# Reshaping a minibinder against a recombinase catalytic domain

The surface this binder covered was a largely hydrophobic stretch of the target's C-terminal helical region, together with a neighbouring strand and helix and a rim of charged side chains. The target was a resolvase/invertase-type recombinase catalytic domain-containing protein from Erysipelotrichales, and the binder was a 65-residue design with two helices joined by a loop.

Target: MKQQRAWIHCRVLAESSRNLLNYQEEVLSNLADDNNLKIVGVTKSISSGKNFNSFDMQKLITHIKRHDIDIILVTSRKRISIYDDLYEEFEMLCKMHDVLIISLKDIEDIISNIFSNC

Starting binder: MSEEEEFEELLEEFMRRFRESFDELKEELRERMISEEQLEIYRRIAERYFEKRMRREIRRRLRRQ

Predicted complex (target, then binder):
């Protein structure tokens, strides 16, 4: 199987939470390393998550359209957008360009359901 | 039964539960526009993440004994 190219995207709302950008990058880098993913880019943004106008989001979108990315890693969907309809637009863009979005929180929710349904 | 055998038995049980739960979610994941190749990639990543969590949890439980 060909090595997948991963992009790490991190976002927090405010400067006071800047340390959480480093945490997000660390856990996602470990996930990438554990799975032999090639990290091809990282974006760390302080922005509201209400639109895609930030420099970092526009950079990510540019690389998606160039087909430079196989997988986008985020700690949760909210790192991409706090609005479900905008997240779905981003997800559709990724599908159009064969990019898989992996949210760590989605995986954590699977784990939680396993223990809750026992 | 040795501690290593107990560890592996517990781990095997957790991994079986993960695979069963993941199989139940496959149809929903396909609706998220994941190709069969992407679905397998997602499964392997999620499974390895789950395994690391379970190894840590099992070590914690056995240490308390």
């Amino acid at each position: 199987m060909k090595q997948q190219r991963a992009w790490i995207h991190c976002r927090v709302l405010a400067e006071s939470s800047r340390n959480l950008l480093n945490y997000q990058e660390e856990v996602l880098s470990n996930l990438a390393d554990d799975n032999n993913l090639k990290i091809v880019g990282v974006t760390k943004s302080i922005s509201s998550g209400k639109n895609f106008n930030s420099f970092d989001m526009q950079k990510l979108i540019t690389h998606i359209k160039r087909h430079d990315i196989d997988i986008i890693l985020v700690t949760s969907r909210k790192r991409i957008s706090i609005y479900d309809d905008l997240y779905e637009e981003f997800e559709m863009l990724c599908k159009m360009h064969d990019v898989l979005i992996i949210s760590l929180k989605d995986i954590e929710d699977i784990i939680s359901n396993i223990f809750s349904n026992c | 039964m040795s501690e290593e055998e107990e560890f592996e038995e517990l781990l095997e049980e957790f991994m079986r539960r993960f695979r069963e739960s993941f199989d139940e979610l496959k149809e929903e994941l396909r609706e998220r526009m994941i190709s069969e190749e992407q679905l397998e990639i997602y499964r392997r990543i999620a499974e390895r993440y789950f395994e690391k969590r379970m190894r840590r949890e099992i070590r914690r439980r056995l240490r308390r004994q």

All structures and binding effects here were predicted from computer models, not measured. Each variant was built on the current lead, meaning the best design up to that point, and compared with it.

## 1. Y42K+R44F

In the binder's second helix, Tyr42 lay against the target's strand residues Leu100 and Ile102, while Arg44 touched target Met1. Honestly, the Y42K+R44F variant looked like a step backward in predicted binding.

Lys42 still reached both strand residues, but Phe44 left Met1 and only grazed target Asn35. A charged, flexible lysine may have covered the hydrophobic strand less well than a ring, though either change could have been responsible.

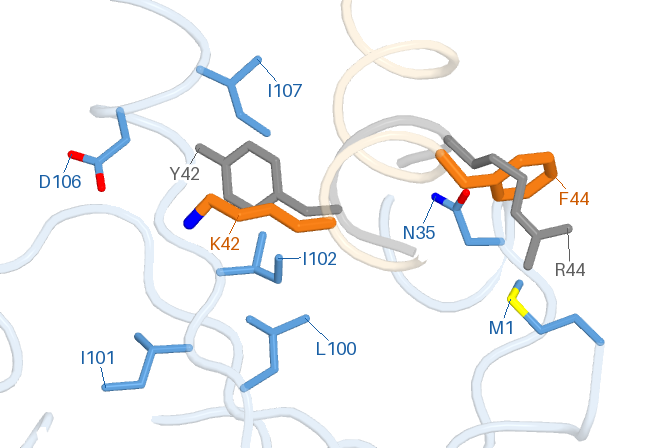
Y42K+R44F near target Met1, Asn35, Leu100 and Ile102, with old side chains in gray, new ones in orange and target residues in blue. Here and below, any dashes link polar atoms that lie close in one sampled model; some don't hold up in repeat predictions, and the text doesn't count them.

## 2. S21I+Y49H

Ser21, in the binder's first helix, touched target Ile114. Tyr49, in the second, contacted target Leu31, Leu104, Ile107, Glu108 and Ile111 and hydrogen-bonded to Glu108. The predicted binding call was about level with the current lead.

Ile21 stayed on Ile114. His49 kept Leu104, Ile107 and the hydrogen bond, so a smaller ring apparently sufficed, unless the isoleucine was compensating.

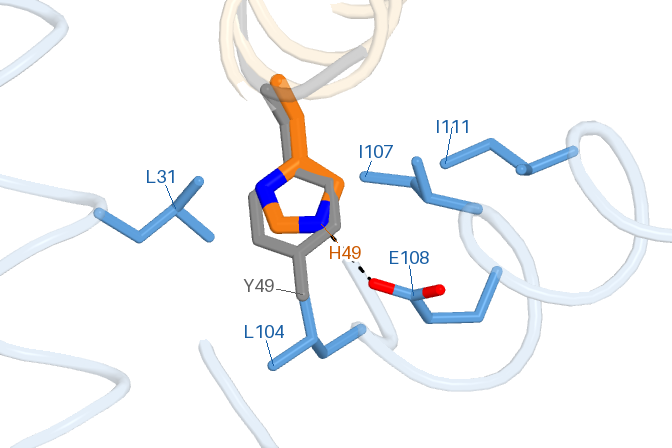
Y49H with target Leu31, Leu104, Ile107, Glu108 and Ile111.

## 3. Y42N+R53I

This variant replaced Tyr42, over target Leu100 and Ile102, and Arg53, which formed a salt bridge with target Glu108. For this pair, the model expected binding to fall.

Asn42 lost Ile102, and Ile53 traded the salt bridge for contact with target Ile111. Either loss could have mattered, although a short polar side chain seemed a poor match for the hydrophobic strand.

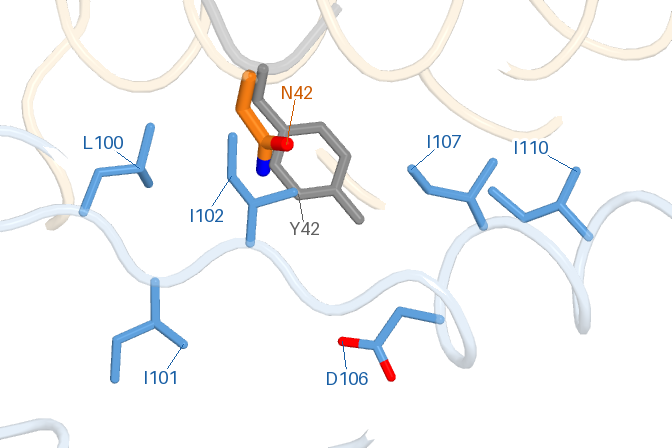
Y42N with target Leu100, Ile102 and their neighbours.

## 4. R17F+M33Q

Arg17, in the binder's first helix, rested on target Ile114 and Cys118, and Met33, in its loop, on target Met92 and Lys95. With both changes engineered in, the binder was predicted to be a looser partner.

Phe17 kept only Ile114. Gln33 hydrogen-bonded to Lys95 but gave up Met92. The new bond evidently did not rescue the pair, and which change did the harm remained unclear.

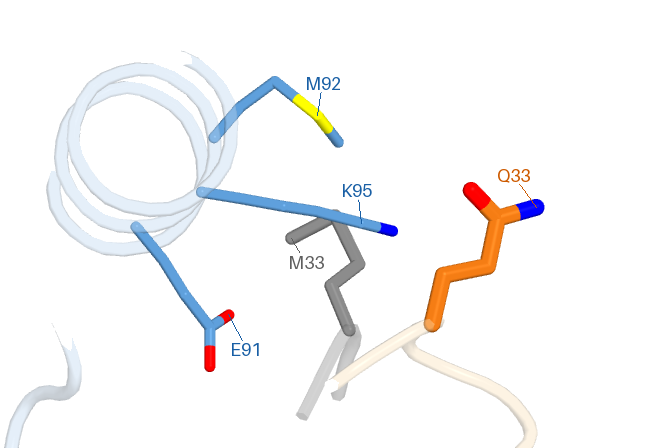
M33Q beside target Glu91, Met92 and Lys95.

## 5. R32Y+I41F

Arg32, at the end of the binder's first helix, paired with target Glu91 while sitting near the like charge of target Arg77. Ile41, in the second helix, touched target Gln4. In the model, R32Y+I41F looked like a setback for binding.

Tyr32 touched Glu91 without a salt bridge. Phe41 spread across target Met1, Gln4, Leu37 and Ile71, while binder Tyr49 lost target Leu31. The bulky ring may have nudged the helix, so broader contact did not necessarily mean a better fit.

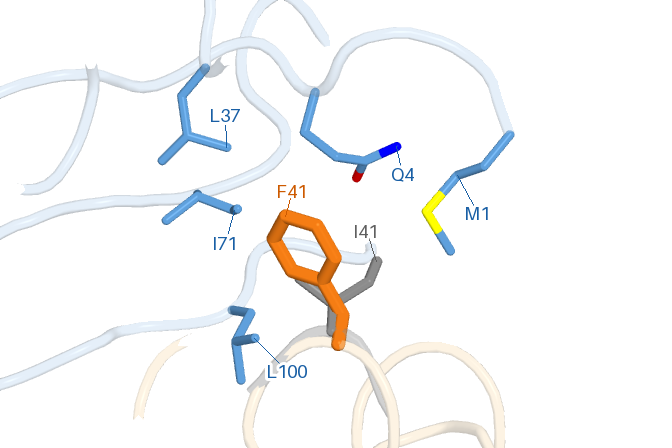
I41F among target Met1, Gln4, Leu37, Ile71 and Leu100.

## 6. S21E+Y49F

Here the changes fell on Ser21, beside target Ile114, and Tyr49, with its hydrophobic contacts and hydrogen bond to target Glu108. The computed verdict on binding was essentially no change.

Glu21 kept Ile114 and added a hydrogen bond to target Asn117. Phe49 preserved the tyrosine's packing without its hydrogen bond. The hydroxyl therefore seemed dispensable, although one bond might have offset the other.

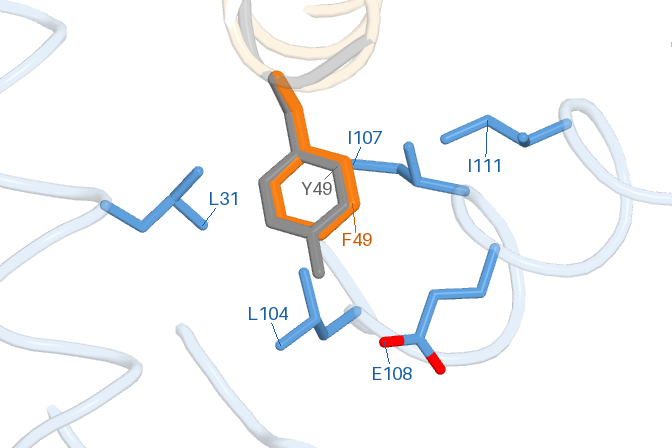
Y49F with target Leu31, Leu104, Ile107, Glu108 and Ile111.

## 7. M33G+A46T

Binder Met33 reached from the loop to target Met92 and Lys95, and Ala46, in the second helix, faced target Ile107. For M33G+A46T, the model expected binding to rise, and this variant became the current lead.

Gly33 only brushed Lys95, while Thr46 stayed on Ile107. The contacts did not readily explain the gain. Glycine may have relaxed the loop, or threonine may have filled the space by Ile107 better. Both were carried forward.

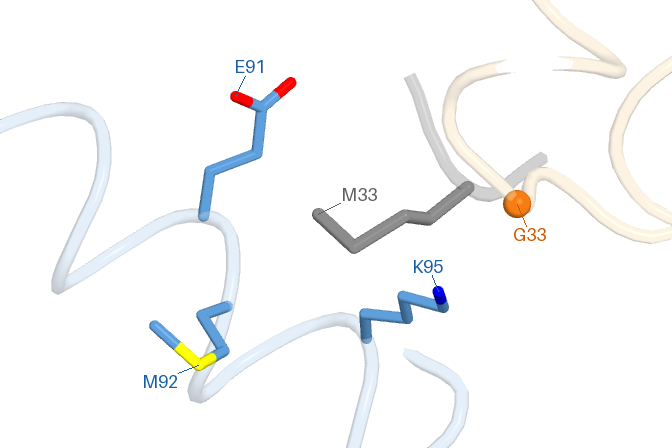
M33G beside target Glu91, Met92 and Lys95.

## 8. I45Y+F50L

In the binder's second helix, Ile45 nestled among target Leu31, Asn35 and Ile102, and Phe50 covered target Ile111 and Ile114. Carrying these changes, the binder was predicted to be a far looser partner.

Tyr45 lost Leu31 and extended to target Leu37 and Ile71. Leu50 exchanged Ile114 for target Phe115. Several contacts elsewhere disappeared too, suggesting that an oversized residue at 45, a smaller one at 50, or both had unsettled the fit.

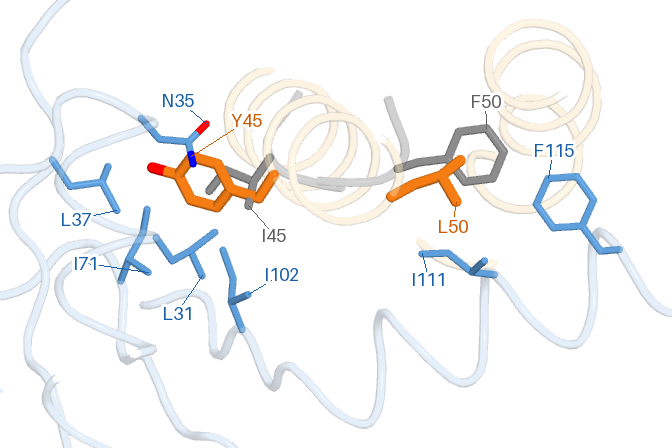
I45Y+F50L with target Leu31, Asn35, Leu37, Ile71, Ile102, Ile111 and Phe115.

## 9. S21K+I45V

This pair altered Ser21, on target Ile114, and Ile45, among target Leu31, Asn35 and Ile102. Honestly, S21K+I45V looked like a wash in the predictions.

Lys21 kept Ile114 and hydrogen-bonded to target Asn113. Val45 retained the isoleucine's partners, probably because it offered the same branched hydrophobic shape in a slightly smaller form.

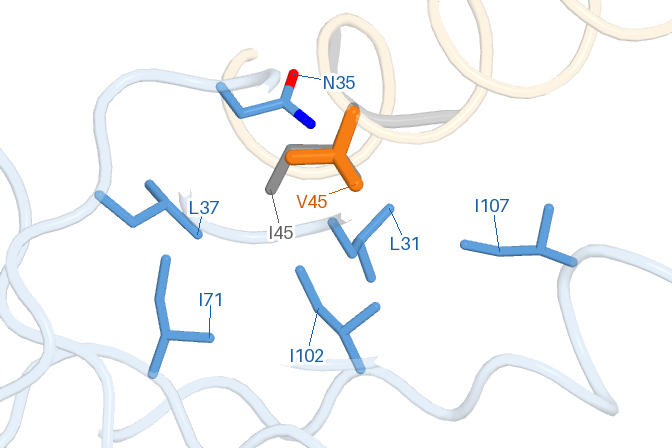
I45V among target Leu31, Asn35, Ile102 and nearby residues.

## 10. F14H+E57A

Phe14, in the binder's first helix, and Glu57, in its second, both touched target Phe115 in the current lead. The modelled call on binding was roughly unchanged.

His14 made only glancing contact with Phe115, and Ala57 had no consistent partner. These peripheral contacts probably contributed little.

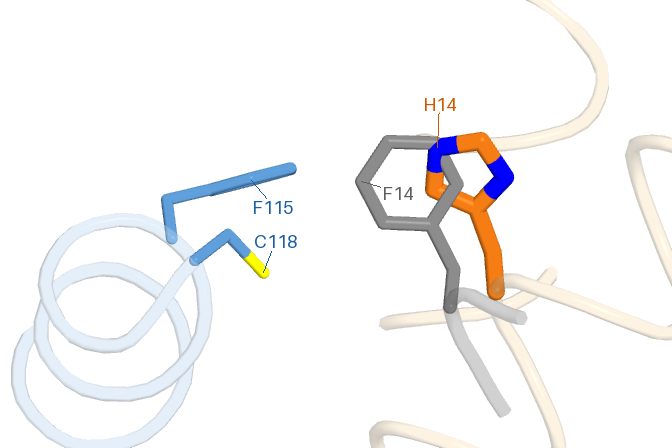
F14H next to target Phe115 and Cys118.

## 11. F18L+F50M

Binder Phe18 and Phe50 converged on target Ile114 from opposite helices, with Phe50 also touching target Ile111. For F18L+F50M, the model expected binding to drop.

Leu18 held on to Ile114, but Met50 kept only Ile111. As in variant 8, replacing Phe50 cost its contact with Ile114. The broad ring may have been needed to span both isoleucines, though it was never changed alone.

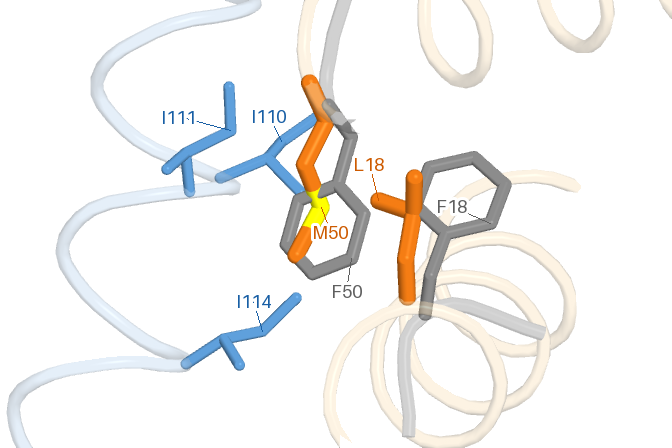
F18L+F50M with target Ile110, Ile111 and Ile114.

## 12. R32L+R48N

Arg32 sat between attraction to target Glu91 and repulsion from target Arg77. Arg48, in the binder's second helix, lay on target Asp34 and hydrogen-bonded to its backbone. With both replaced, the binder was predicted to be about as tight a partner as before.

Leu32 shed both charge interactions and formed a backbone hydrogen bond with target Lys95. Asn48 hydrogen-bonded to target Asn35 instead. Losing an attraction and a repulsion together may have roughly cancelled out.

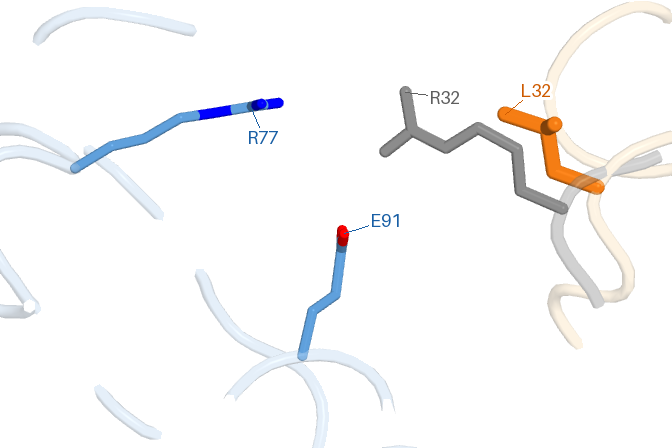
R32L near target Arg77 and Glu91.

## 13. R32S+M54R

The changes here removed Arg32, near target Glu91 and Arg77, and Met54, which rested on target Phe115 from the binder's second helix. R32S+M54R looked like a step down in computed binding.

Ser32 made the same backbone bond to target Lys95 as Leu32 had. Arg54 scarcely reached Phe115, and binder Phe50 slid from target Ile114 to Phe115. Since variant 12 had tolerated losing Arg32, suspicion fell on the new charge beside a hydrophobic patch, though serine could have contributed.

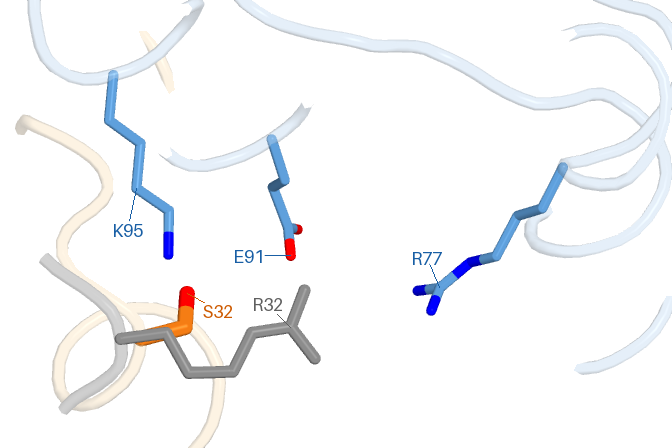
R32S near target Arg77, Glu91 and Lys95.

## 14. I45W+Y49F

Binder Ile45 contacted target Leu31, Asn35 and Ile102. One turn along, Tyr49 touched target Leu104, Ile107, Glu108 and Ile111 and hydrogen-bonded to Glu108. The predicted call was much weaker binding than the current lead.

Trp45 pushed on to target Leu37, Leu73 and Ile107, while Phe49 lost Leu104 and Glu108 and picked up Leu31. Phe49 had been tolerated in variant 6, so the tryptophan was the likelier cause. Like tyrosine, it was probably too large for this site.

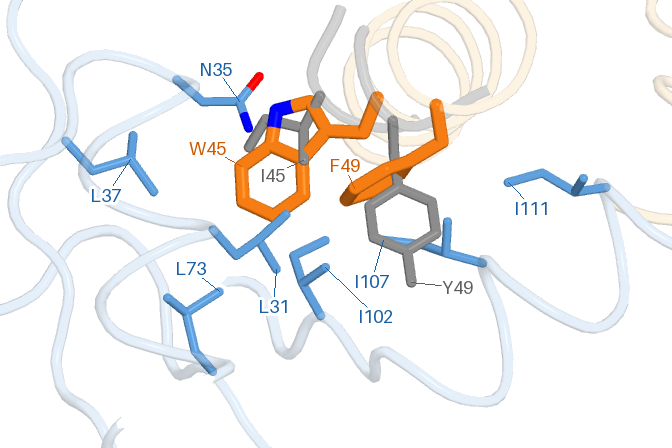
I45W+Y49F with target Leu31, Asn35, Leu37, Leu73, Ile102, Ile107 and Ile111.

## 15. S21Y+K52E

Binder Ser21 touched only target Ile114, while Lys52, in the second helix, formed a salt bridge with target Asp34. For S21Y+K52E, the model expected binding to strengthen, making this the current lead.

Tyr21 lay across target Ile110, Asn113 and Ile114 and hydrogen-bonded to Asn113. Glu52 put a like charge beside Asp34, which would ordinarily be unfavorable. The tyrosine was thus the more plausible source of the gain, since isoleucine, glutamate and lysine had not reached Ile110. Neither change was tested alone, and both were kept.

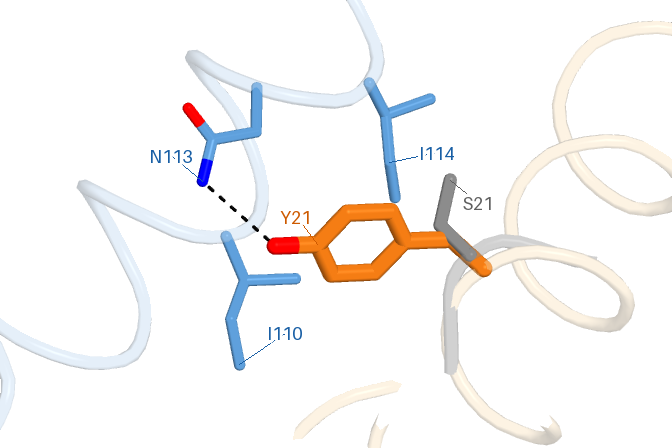
S21Y with target Ile110, Asn113 and Ile114.

## 16. E27P+R48V

Glu27, in the binder's first helix, had no lasting target contact, while Arg48 touched target Asp34 and bonded to its backbone. With these changes built in, the target was predicted to find the binder a much unchanged partner.

Pro27 also stayed clear of the target, and Val48 touched target Asn35. Proline usually strains a helix, but no net penalty appeared. As in variant 12, Arg48 seemed replaceable.

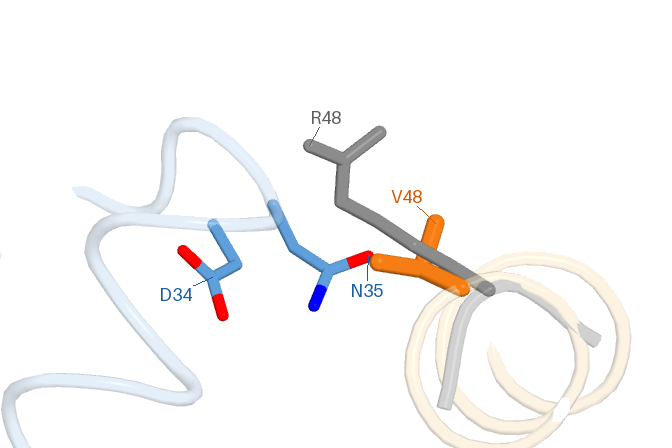
R48V beside target Asp34 and Asn35.

## What this target wants

The best design was variant 15, carrying S21Y+M33G+A46T+K52E. It was predicted to bind better than the start, with a confidently modelled interface.

Final binder: MSEEEEFEELLEEFMRRFREYFDELKEELRERGISEEQLEIYRRITERYFEERMRREIRRRLRRQ

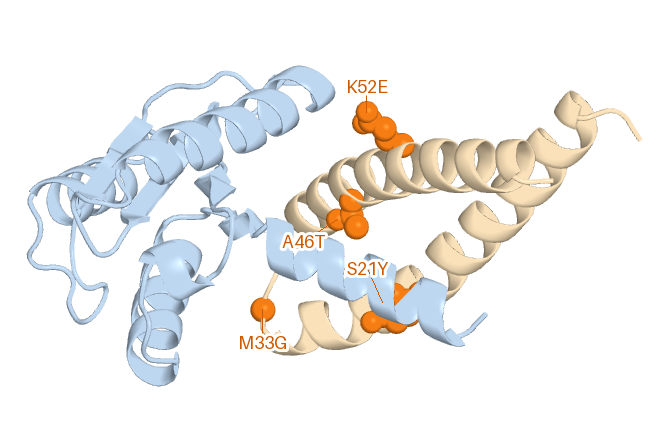
The final complex, with the target in pale blue, the binder in pale orange and side chains that differ from the start as orange spheres.

The predictions favored hydrophobic cover for target Ile107, Ile110, Ile111, Ile114 and Phe115. On the binder, that meant Phe18 and Phe50, a tyrosine at 21 that also bonded to target Asn113, and methionine at 54. Position 49 accepted tyrosine, phenylalanine or histidine. Along the target's strand, the model preferred Tyr42 and a compact branched residue, isoleucine or valine, at 45. Gly33 and Thr46 were favored as a pair.

Binder positions 14, 27, 48 and 57 appeared forgiving, and the salt bridges from 32 and 52 were not essential. Because changes came in pairs, these preferences remained inferences. The predictions argued against lysine or asparagine at 42, non-aromatic replacements at 50 and, more tentatively, phenylalanine at 41 or arginine at 54. Their strongest warning was against a large aromatic at 45, which appeared in both of the steepest predicted losses.